Scientist: An exposed phenylalanine on a helix marks this site on the target, a nucleotidyltransferase domain-containing protein from Coriobacteriia. The binder is an antibody Fv, numbered sequentially along each chain.

Target: MDTLNTKAIARAVAECAKPYPVREAYLFGSRARGDNDEASDIDLCIECNRGFTLFSLDSFARKLEAMLGRPVDIVCGEDSFYPRARERYLKDRLMVYTQS

Starting binder: VH: QVQLVESGGGVVRPGRSLRLSCAASGFTFSDYAMNWVRQAPGKGLEWVAYINQDGGEKYYRDSVKGRFTISRDDSKNTLYLQMNSLRTEDTAVYYCARAGEVQPPRDFHAIYMDVWGLGTTVTVSS VL: DIVMTQSPLSLSVTPGEPASISCRSSQSLVYRNGYSYLDWYLQKPGHSPQLLIYLASNRASGVPDRFSGSGSGTEYTLKISRVEAEDVGVYYCMQLRQIPNTFGQGTKLEIK

Folding the sequences together gives this model.
């Protein structure tokens, strides 16, 4: 299995996000910091427009997992993090998608 | 005021096709996701398919996947269900239903079916 | 698929008396945001279904306050504090926690 990098993840997110009302997506966690291994999950935080549902979440994550070969964990909005974790998230995050 | 009216039901033999229509009025159709729900004679409700506001997301129950296609034409305020390769177990009253939304702050939308059509009957028999 | 099991499957109630209908799911309907993704619908005889309760406990617009929903996890209850003649029909719970969305078998309520 090829080593996943931020460019590969960004490419996959851009392709998979097309049918969903995703405004922005950020990679965070070990893969954003660069201290991951090949088994590490892919952690994404998304900012969404109206219409993003639990159906959207399940379908989007499964498409990403199929393309990337690793579990994808998605949370919605930076308010999903407790204050200490939010500070770390904001410091470490990498934008991988923005809707034009 | 707010209204959904289905049409296109009928009696057909197995293997044939039908196209159901659902005409919407009294609300801005393009703002709402839509569902098809069916009810076999004397039986309970069964969710069939879902389409989101812009048609980018479509979901189906497994038993109809590959045979049924949900679609929408916002210029005509109409939802469709194309039903191919019909089977006797597809016999039911088919309802269209509008998906209402409640949005918790910065979280995923809850979807409920707040407006239902009158239903159209599909009978598949040999 | 999440299996939804209702009990009782039918009940007969004297007007003015309370009624209670249970719905159990094979998996939790609670998402990490704390909401329970469970609706209640009523289908009156000869009519299409109508929404009563969404997110387990919220009454839909126009639904009388004698209807209330409660529960979390895998156990949910619809209560009618004082049954009226117009409440006759079949009550369904439905989960929308995951695809495919699934309904309970229905509970028929009759007046005695």
């Amino acid at each position: 299995m090829d080593t996943l990098n931020t460019k590969a993840i960004a490419r996959a997110v851009a392709e998979c996000a097309k049918p969903y009302p995703v405004r922005e997506a950020y990679l965070f966690g070990s893969r954003a910091r660069g201290d991951n291994d090949e088994a590490s999950d892919i952690d994404l935080c998304i900012e969404c427009n109206r219409g993003f549902t639990l159906f959207s979440l399940d379908s989007f994550a499964r498409k990403l997992e199929a393309m990337l070969g690793r579990p994808v964990d998605i949370v919605c909005g930076e308010d999903s993090f407790y204050p200490r974790a939010r500070e770390r998230y904001l410091k470490d995050r990498l934008m991988v998608y923005t809707q034009s | 005021q707010v209204q959904l009216v289905e049409s296109g039901g009928g009696v057909v033999r197995p293997g044939r096709s039908l196209r159901l229509s659902c005409a919407a009025s009294g609300f801005t159709f393009s703002d709402y996701a839509m569902n098809w729900v069916r009810q076999a004679p004397g039986k309970g409700l069964e969710w069939v398919a879902y389409i989101n506001q812009d048609g980018g997301e479509k979901y189906y129950r497994d038993s109809v996947k590959g045979r049924f296609t949900i679609s929408r034409d916002d210029s005509k305020n109409t939802l469709y269900l194309q039903m191919n390769s019909l089977r006797t177990e597809d016999t039911a009253v088919y309802y269209c239903a509008r998906a209402g939304e409640v949005q918790p702050p910065r979280d995923f939308h809850a979807i409920y079916m707040d407006v239902w059509g009158l239903g159209t009957t599909v009978t598949v028999s040999s | 698929d999440i299996v939804m099991t209702q009990s009782p499957l039918s009940l007969s109630v004297t007007p003015g008396e309370p009624a209670s209908i249970s719905c159990r799911s094979s998996q939790s309907l609670v998402y990490r945001n704390g909401y329970s993704y469970l609706d209640w619908y009523l289908q009156k005889p000869g009519h299409s279904p109508q929404l009563l309760i969404y997110l387990a406990s919220n009454r839909a617009s126009g639904v009388p306050d004698r209807f209330s929903g409660s529960g979390s996890g895998t156990e949910y209850t619809l209560k009618i504090s004082r049954v009226e003649a117009e409440d006759v029909g079949v009550y369904y719970c439905m989960q929308l926690r995951q695809i495919p969305n699934t309904f309970g078998q229905g509970t028929k309520l009759e007046i005695k």

Colleague: Every structure and binding effect here comes from a computer prediction, not a measurement. Each candidate is compared with the best design so far, the template.

Scientist: Take heavy-chain Y50->V with F108->W. Y50 rests against that phenylalanine, target F55, and F108 against target F52, T53, L54, L57 and C76. Which should bind more tightly, candidate or template?

Colleague: The template, by a wide predicted margin. The candidate has no reliable pose, and neither substitution can be blamed alone.

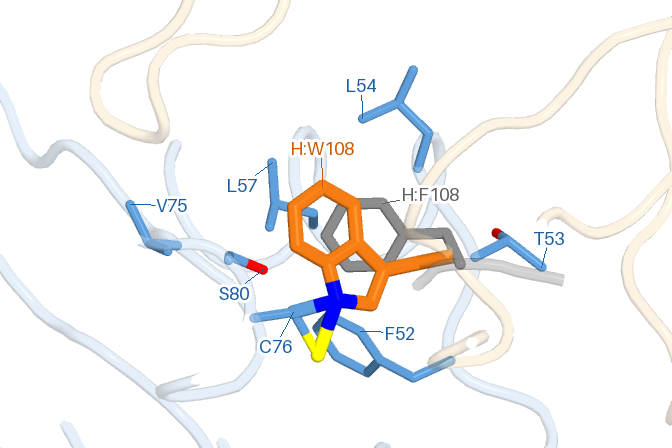
Heavy-chain F108->W near target F52, L54 and L57, with the old side chain gray, the new one orange and target residues blue. In every panel, a dashed line is a polar contact in that particular model; the text goes by what most predictions agree on, which may be fewer bonds.

Scientist: Pair heavy-chain Y50->V with R106->Y, whose arginine forms a salt bridge with target D79. What does that do to affinity?

Colleague: It lowers predicted affinity sharply, leaving the pose uncertain. Losing either the ring beside target F55 or the charge pair could be responsible.

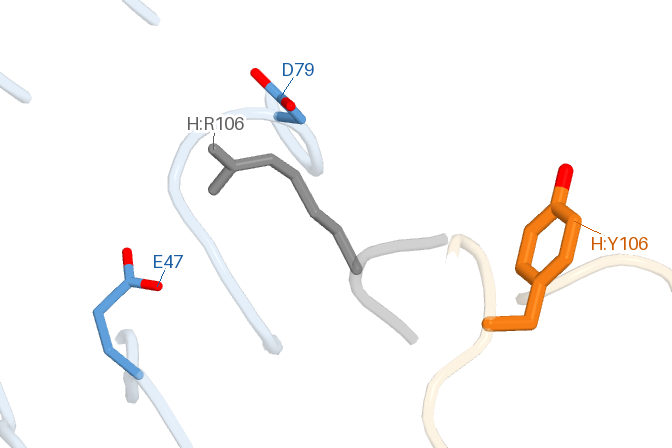
Heavy-chain R106->Y, overlaid on the template's pose, near target E47 and D79.

Scientist: Heavy-chain Q103, in CDR-H3, has no steady target contact. What is Q103->K likely to do to binding?

Colleague: Likely enhance it, so this becomes the template. Lysine only grazes target C76 and D79, but its charge may suit the aspartate. Heavy-chain D31, R106 and F108 also gain contacts with target R50, Y82 and I46, respectively.

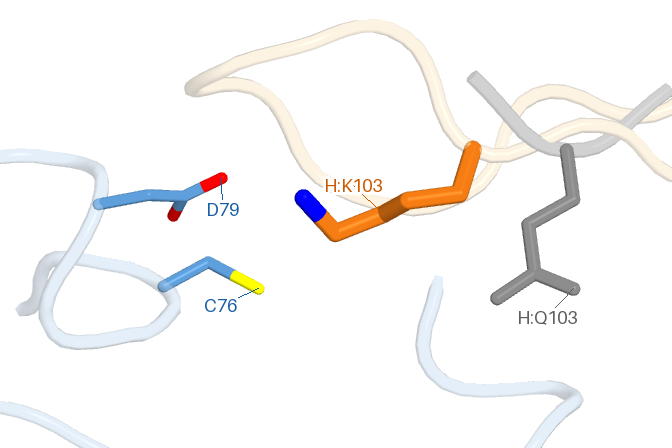
Heavy-chain Q103->K near target C76 and D79.

Scientist: Here heavy-chain Y50 brushes target T53, and light-chain N101 meets target F55. With heavy-chain Y50->K and light-chain N101->Y, does the binder hold on differently?

Colleague: Yes, it is predicted to lose much of its hold. Without a dependable pose, contacts cannot say why.

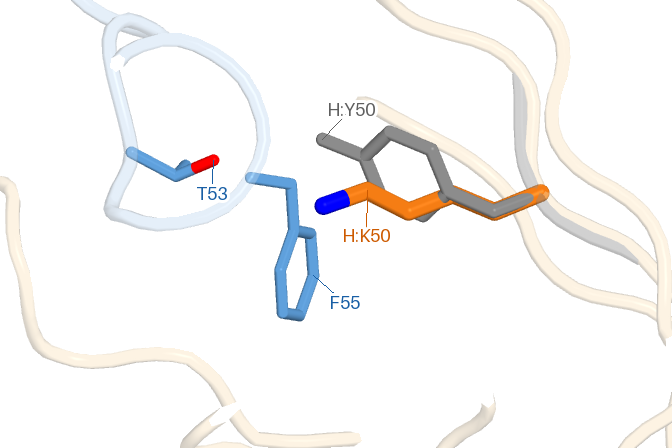
Heavy-chain Y50->K, overlaid on the template's pose, near target T53 and F55.

Scientist: Heavy-chain H109 lies against target R50 and shares a backbone hydrogen bond with target F52. Does H109->Y compromise binding?

Colleague: No, it is a predicted improvement and carries forward. Tyrosine keeps both contacts and adds packing against target F52 and T53, while heavy-chain F108 reaches target C48. The larger ring probably covers this loop better.

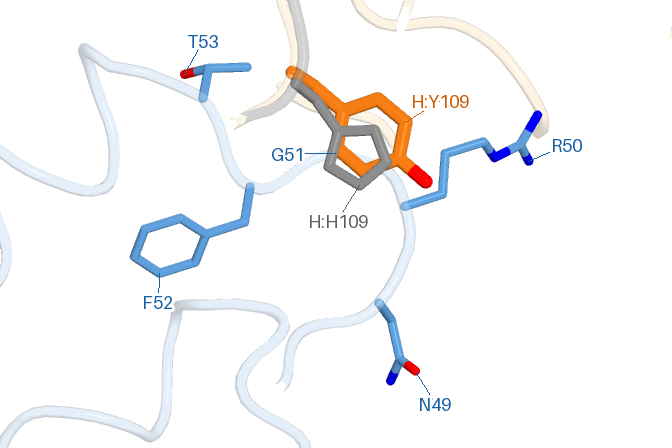
Heavy-chain H109->Y near target R50, F52 and T53.

Scientist: Heavy-chain E57, in CDR-H2, touches target Y20 and hydrogen-bonds to target S56. Which binds more tightly, E57->I or the template?

Colleague: The template is expected to. Isoleucine keeps target Y20 but loses S56, suggesting that this position benefits from a hydrogen-bond acceptor.

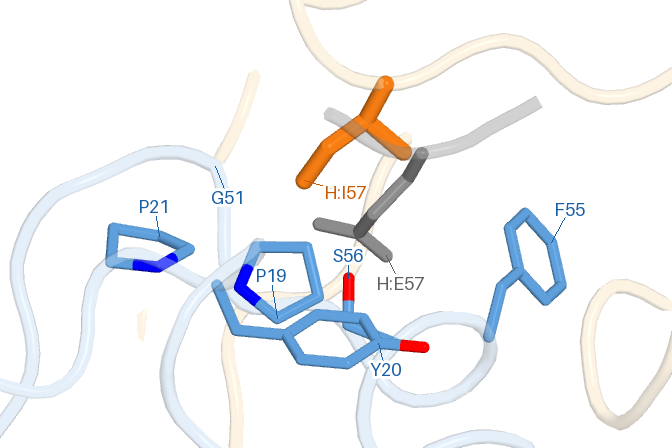
Heavy-chain E57->I near target Y20 and S56.

Scientist: Heavy-chain Y50 contacts target F55, and heavy-chain F108 nestles among target residues including I46, C48, F52 and V75. Tell me what Y50->I with F108->W does to affinity.

Colleague: Computed affinity drops steeply, and no trustworthy pose emerges. Tryptophan may crowd the pocket, or isoleucine may poorly replace the ring.

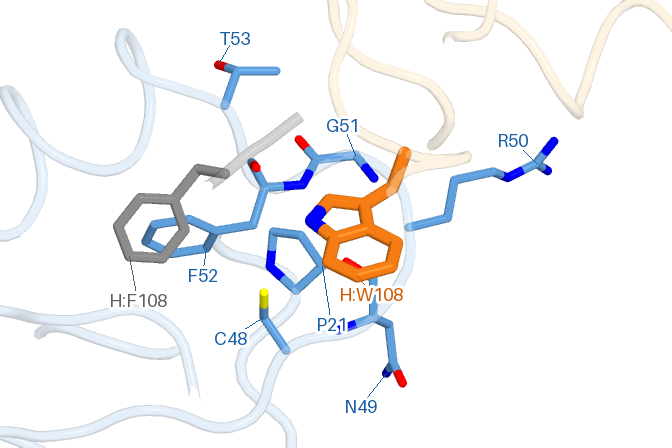
Heavy-chain F108->W, overlaid on the template's pose, near target C48, F52 and T53.

Scientist: Heavy-chain Y109 covers target R50, F52 and T53, while light-chain R32 skims target D73, I74 and V75. What are Y109->A and R32->Y likely to do together?

Colleague: Likely diminish binding greatly. Alanine retains only target T53 and loses the backbone bond, while the light-chain tyrosine meets target V75 and S80. Uncovering the loop is a plausible cause, though the effects aren't separated.

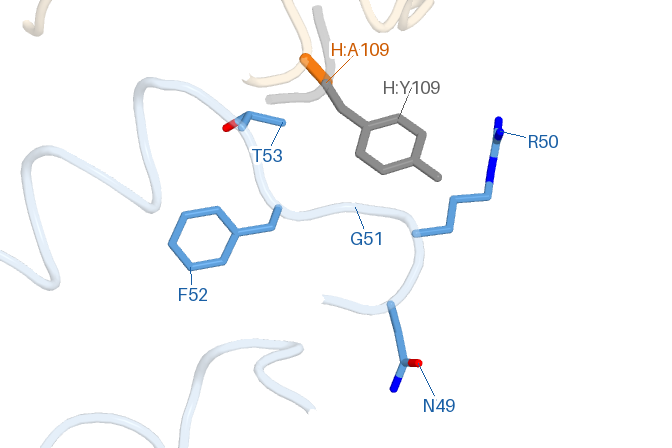
Heavy-chain Y109->A near target R50, F52 and T53.

Scientist: If we swap in heavy-chain Y50->D alone, replacing the ring against target F55, does the hold change?

Colleague: Yes, the modelled hold is far weaker, with no convincing pose. A short, charged side chain probably makes a poor partner for phenylalanine.

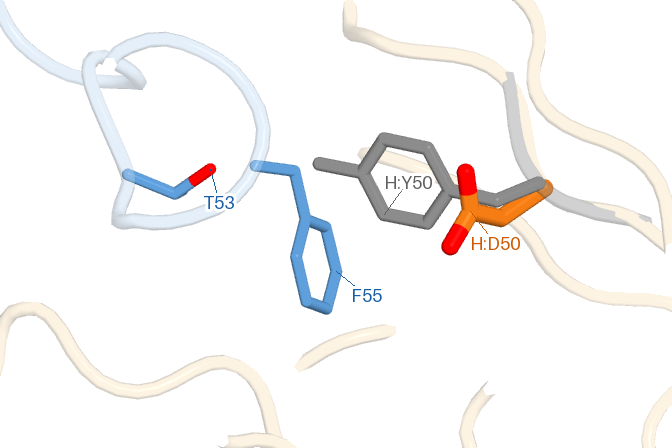
Heavy-chain Y50->D, overlaid on the template's pose, near target T53 and F55.

Scientist: Light-chain Y37, in CDR-L1, leans on target L54. Does Y37->L compromise binding?

Colleague: Yes, severely, in the prediction. Leucine still touches target L54, so the contacts don't explain the drop.

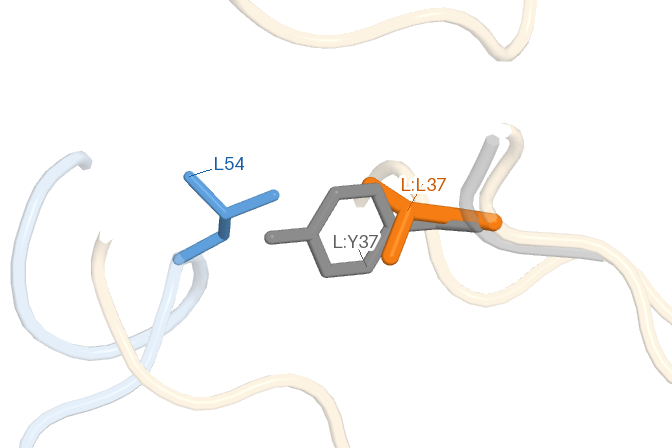
Light-chain Y37->L near target L54.

Scientist: Heavy-chain F108 occupies the largely hydrophobic pocket by target I46, C48 and V75. Compare F108->Y with the template: which binds more tightly?

Colleague: The prediction favors the template. Tyrosine hydrogen-bonds to the backbone of target I74 and touches L54, but loses I46, C48 and V75. Accommodating the hydroxyl seems to cost more packing than the bond repays.

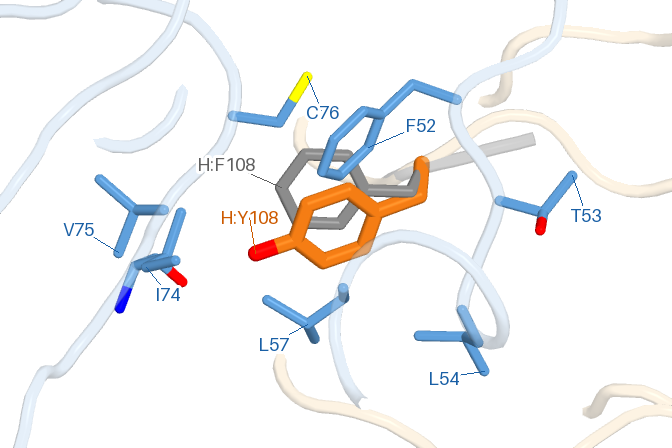
Heavy-chain F108->Y near target F52, L57 and I74.

Scientist: Light-chain N101, in CDR-L3, borders target F55. What does N101->F do to affinity?

Colleague: It lowers the expected affinity. The new ring still meets target F55, but heavy-chain Y59 loses target S59 and light-chain Y31 loses target L57. Extra bulk may shift the surrounding fit.

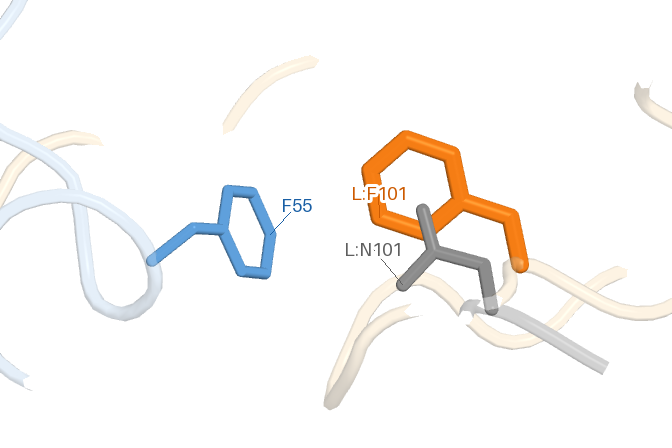
Light-chain N101->F near target F55.

Scientist: Heavy-chain K103 just grazes target C76. What is K103->L likely to do?

Colleague: Likely diminish binding. Leucine makes no lasting contact, and heavy-chain F108 loses target I46, C48 and V75. Lysine may help indirectly, through charge or the seating of CDR-H3.

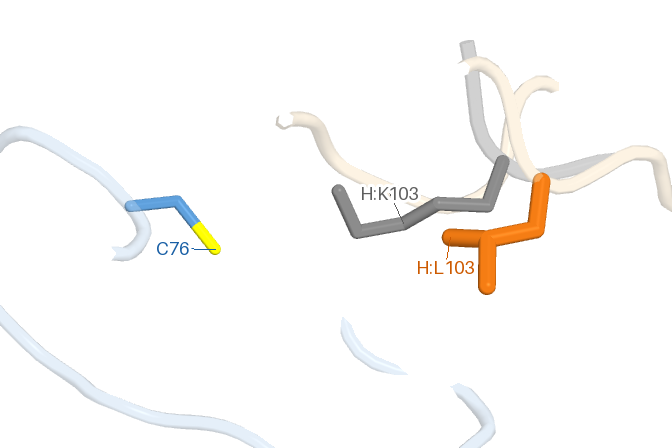
Heavy-chain K103->L near target C76.

Scientist: Heavy-chain Y109 spans target R50, F52 and T53, and light-chain L96 brushes target F55. With Y109->V and L96->Y, does the binder hold on differently?

Colleague: Yes, its predicted grip is much weaker. Valine keeps target F52, T53 and the backbone bond but loses R50, and the light-chain tyrosine only brushes target F55. The shorter reach of valine may matter, but either substitution could contribute.

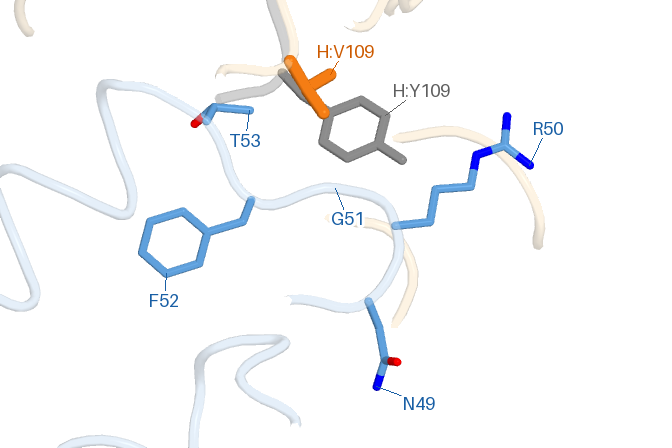
Heavy-chain Y109->V near target R50, F52 and T53.

Scientist: Heavy-chain Y59 touches target F55 and S59 and hydrogen-bonds to the F55 backbone. Does Y59->L compromise binding?

Colleague: Yes, it is predicted to. Leucine still meets target F55 but loses S59 and the bond, so tyrosine's reach and hydroxyl both appear useful.

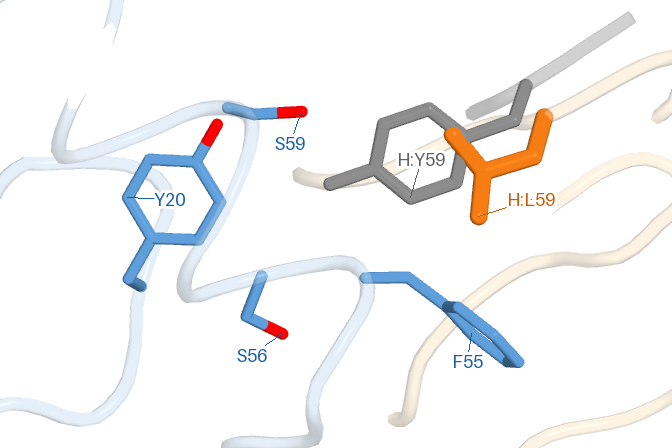
Heavy-chain Y59->L near target F55 and S59.

Scientist: Heavy-chain Y109->D alone replaces the ring over target R50, F52 and T53. Which binds more tightly, candidate or template?

Colleague: The template, by far, as modelled. Aspartate keeps the backbone bond and adds a hydrogen bond to target G51, but the ring's packing disappears. Covering the loop apparently matters more than an extra polar contact.

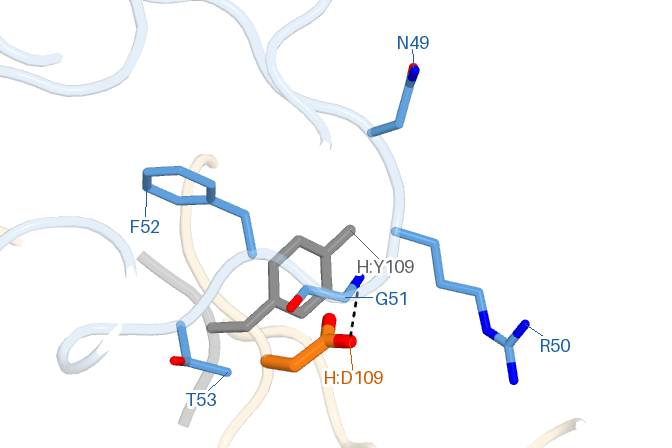
Heavy-chain Y109->D near target R50, G51 and F52.

Scientist: Heavy-chain Q53 skims target G51, and heavy-chain E101 scarcely reaches target R50 and G51. Tell me what Q53->K with E101->F does to affinity.

Colleague: It raises predicted affinity, and both substitutions stay. Lysine only grazes target R50, whereas phenylalanine lies across R50, G51 and T53. Heavy-chain N52 also gains a hydrogen bond to the target G51 backbone. Broader loop coverage may explain the gain, though neither substitution is isolated.

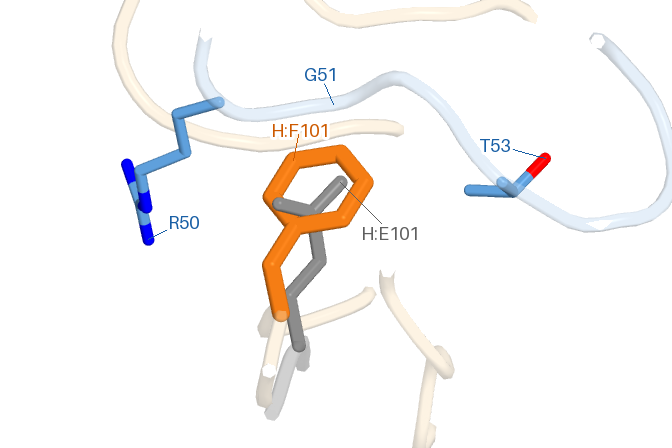
Heavy-chain E101->F near target R50, G51 and T53.

Scientist: Which design is best overall?

Colleague: The one carrying heavy-chain Q53->K, E101->F, Q103->K and H109->Y. It has a confident modelled interface and is predicted to bind far better than the start.

Its sequence is: VH: QVQLVESGGGVVRPGRSLRLSCAASGFTFSDYAMNWVRQAPGKGLEWVAYINKDGGEKYYRDSVKGRFTISRDDSKNTLYLQMNSLRTEDTAVYYCARAGFVKPPRDFYAIYMDVWGLGTTVTVSS VL: DIVMTQSPLSLSVTPGEPASISCRSSQSLVYRNGYSYLDWYLQKPGHSPQLLIYLASNRASGVPDRFSGSGSGTEYTLKISRVEAEDVGVYYCMQLRQIPNTFGQGTKLEIK

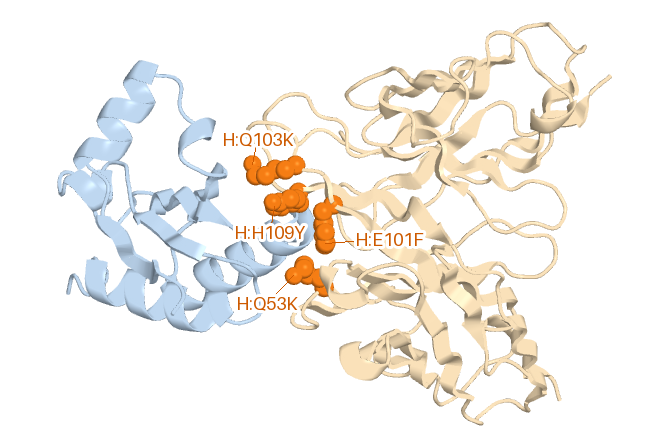
The whole final complex, with the target pale blue, the binder pale orange and side chains that differ from the start as orange spheres.

Scientist: So what does this target want from a binder?

Colleague: The predictions favor well-fitted aromatic rings in three places. Around target F55, they favor tyrosines at heavy-chain 50 and 59, beside a compact asparagine at light-chain 101. In the pocket by target I46, C48 and V75, they favor phenylalanine at heavy-chain 108. Across the target loop from N49 to T53, they favor tyrosine at heavy-chain 109, plus phenylalanine at heavy-chain 101 when paired with lysine at 53.

Around those, they prefer heavy-chain E57 for its hydrogen bond, heavy-chain K103, and light-chain Y37 against target L54. They argue against trading the interface tyrosines for aliphatic or acidic side chains, adding a hydroxyl in the pocket, or putting a bulky ring at light-chain 101.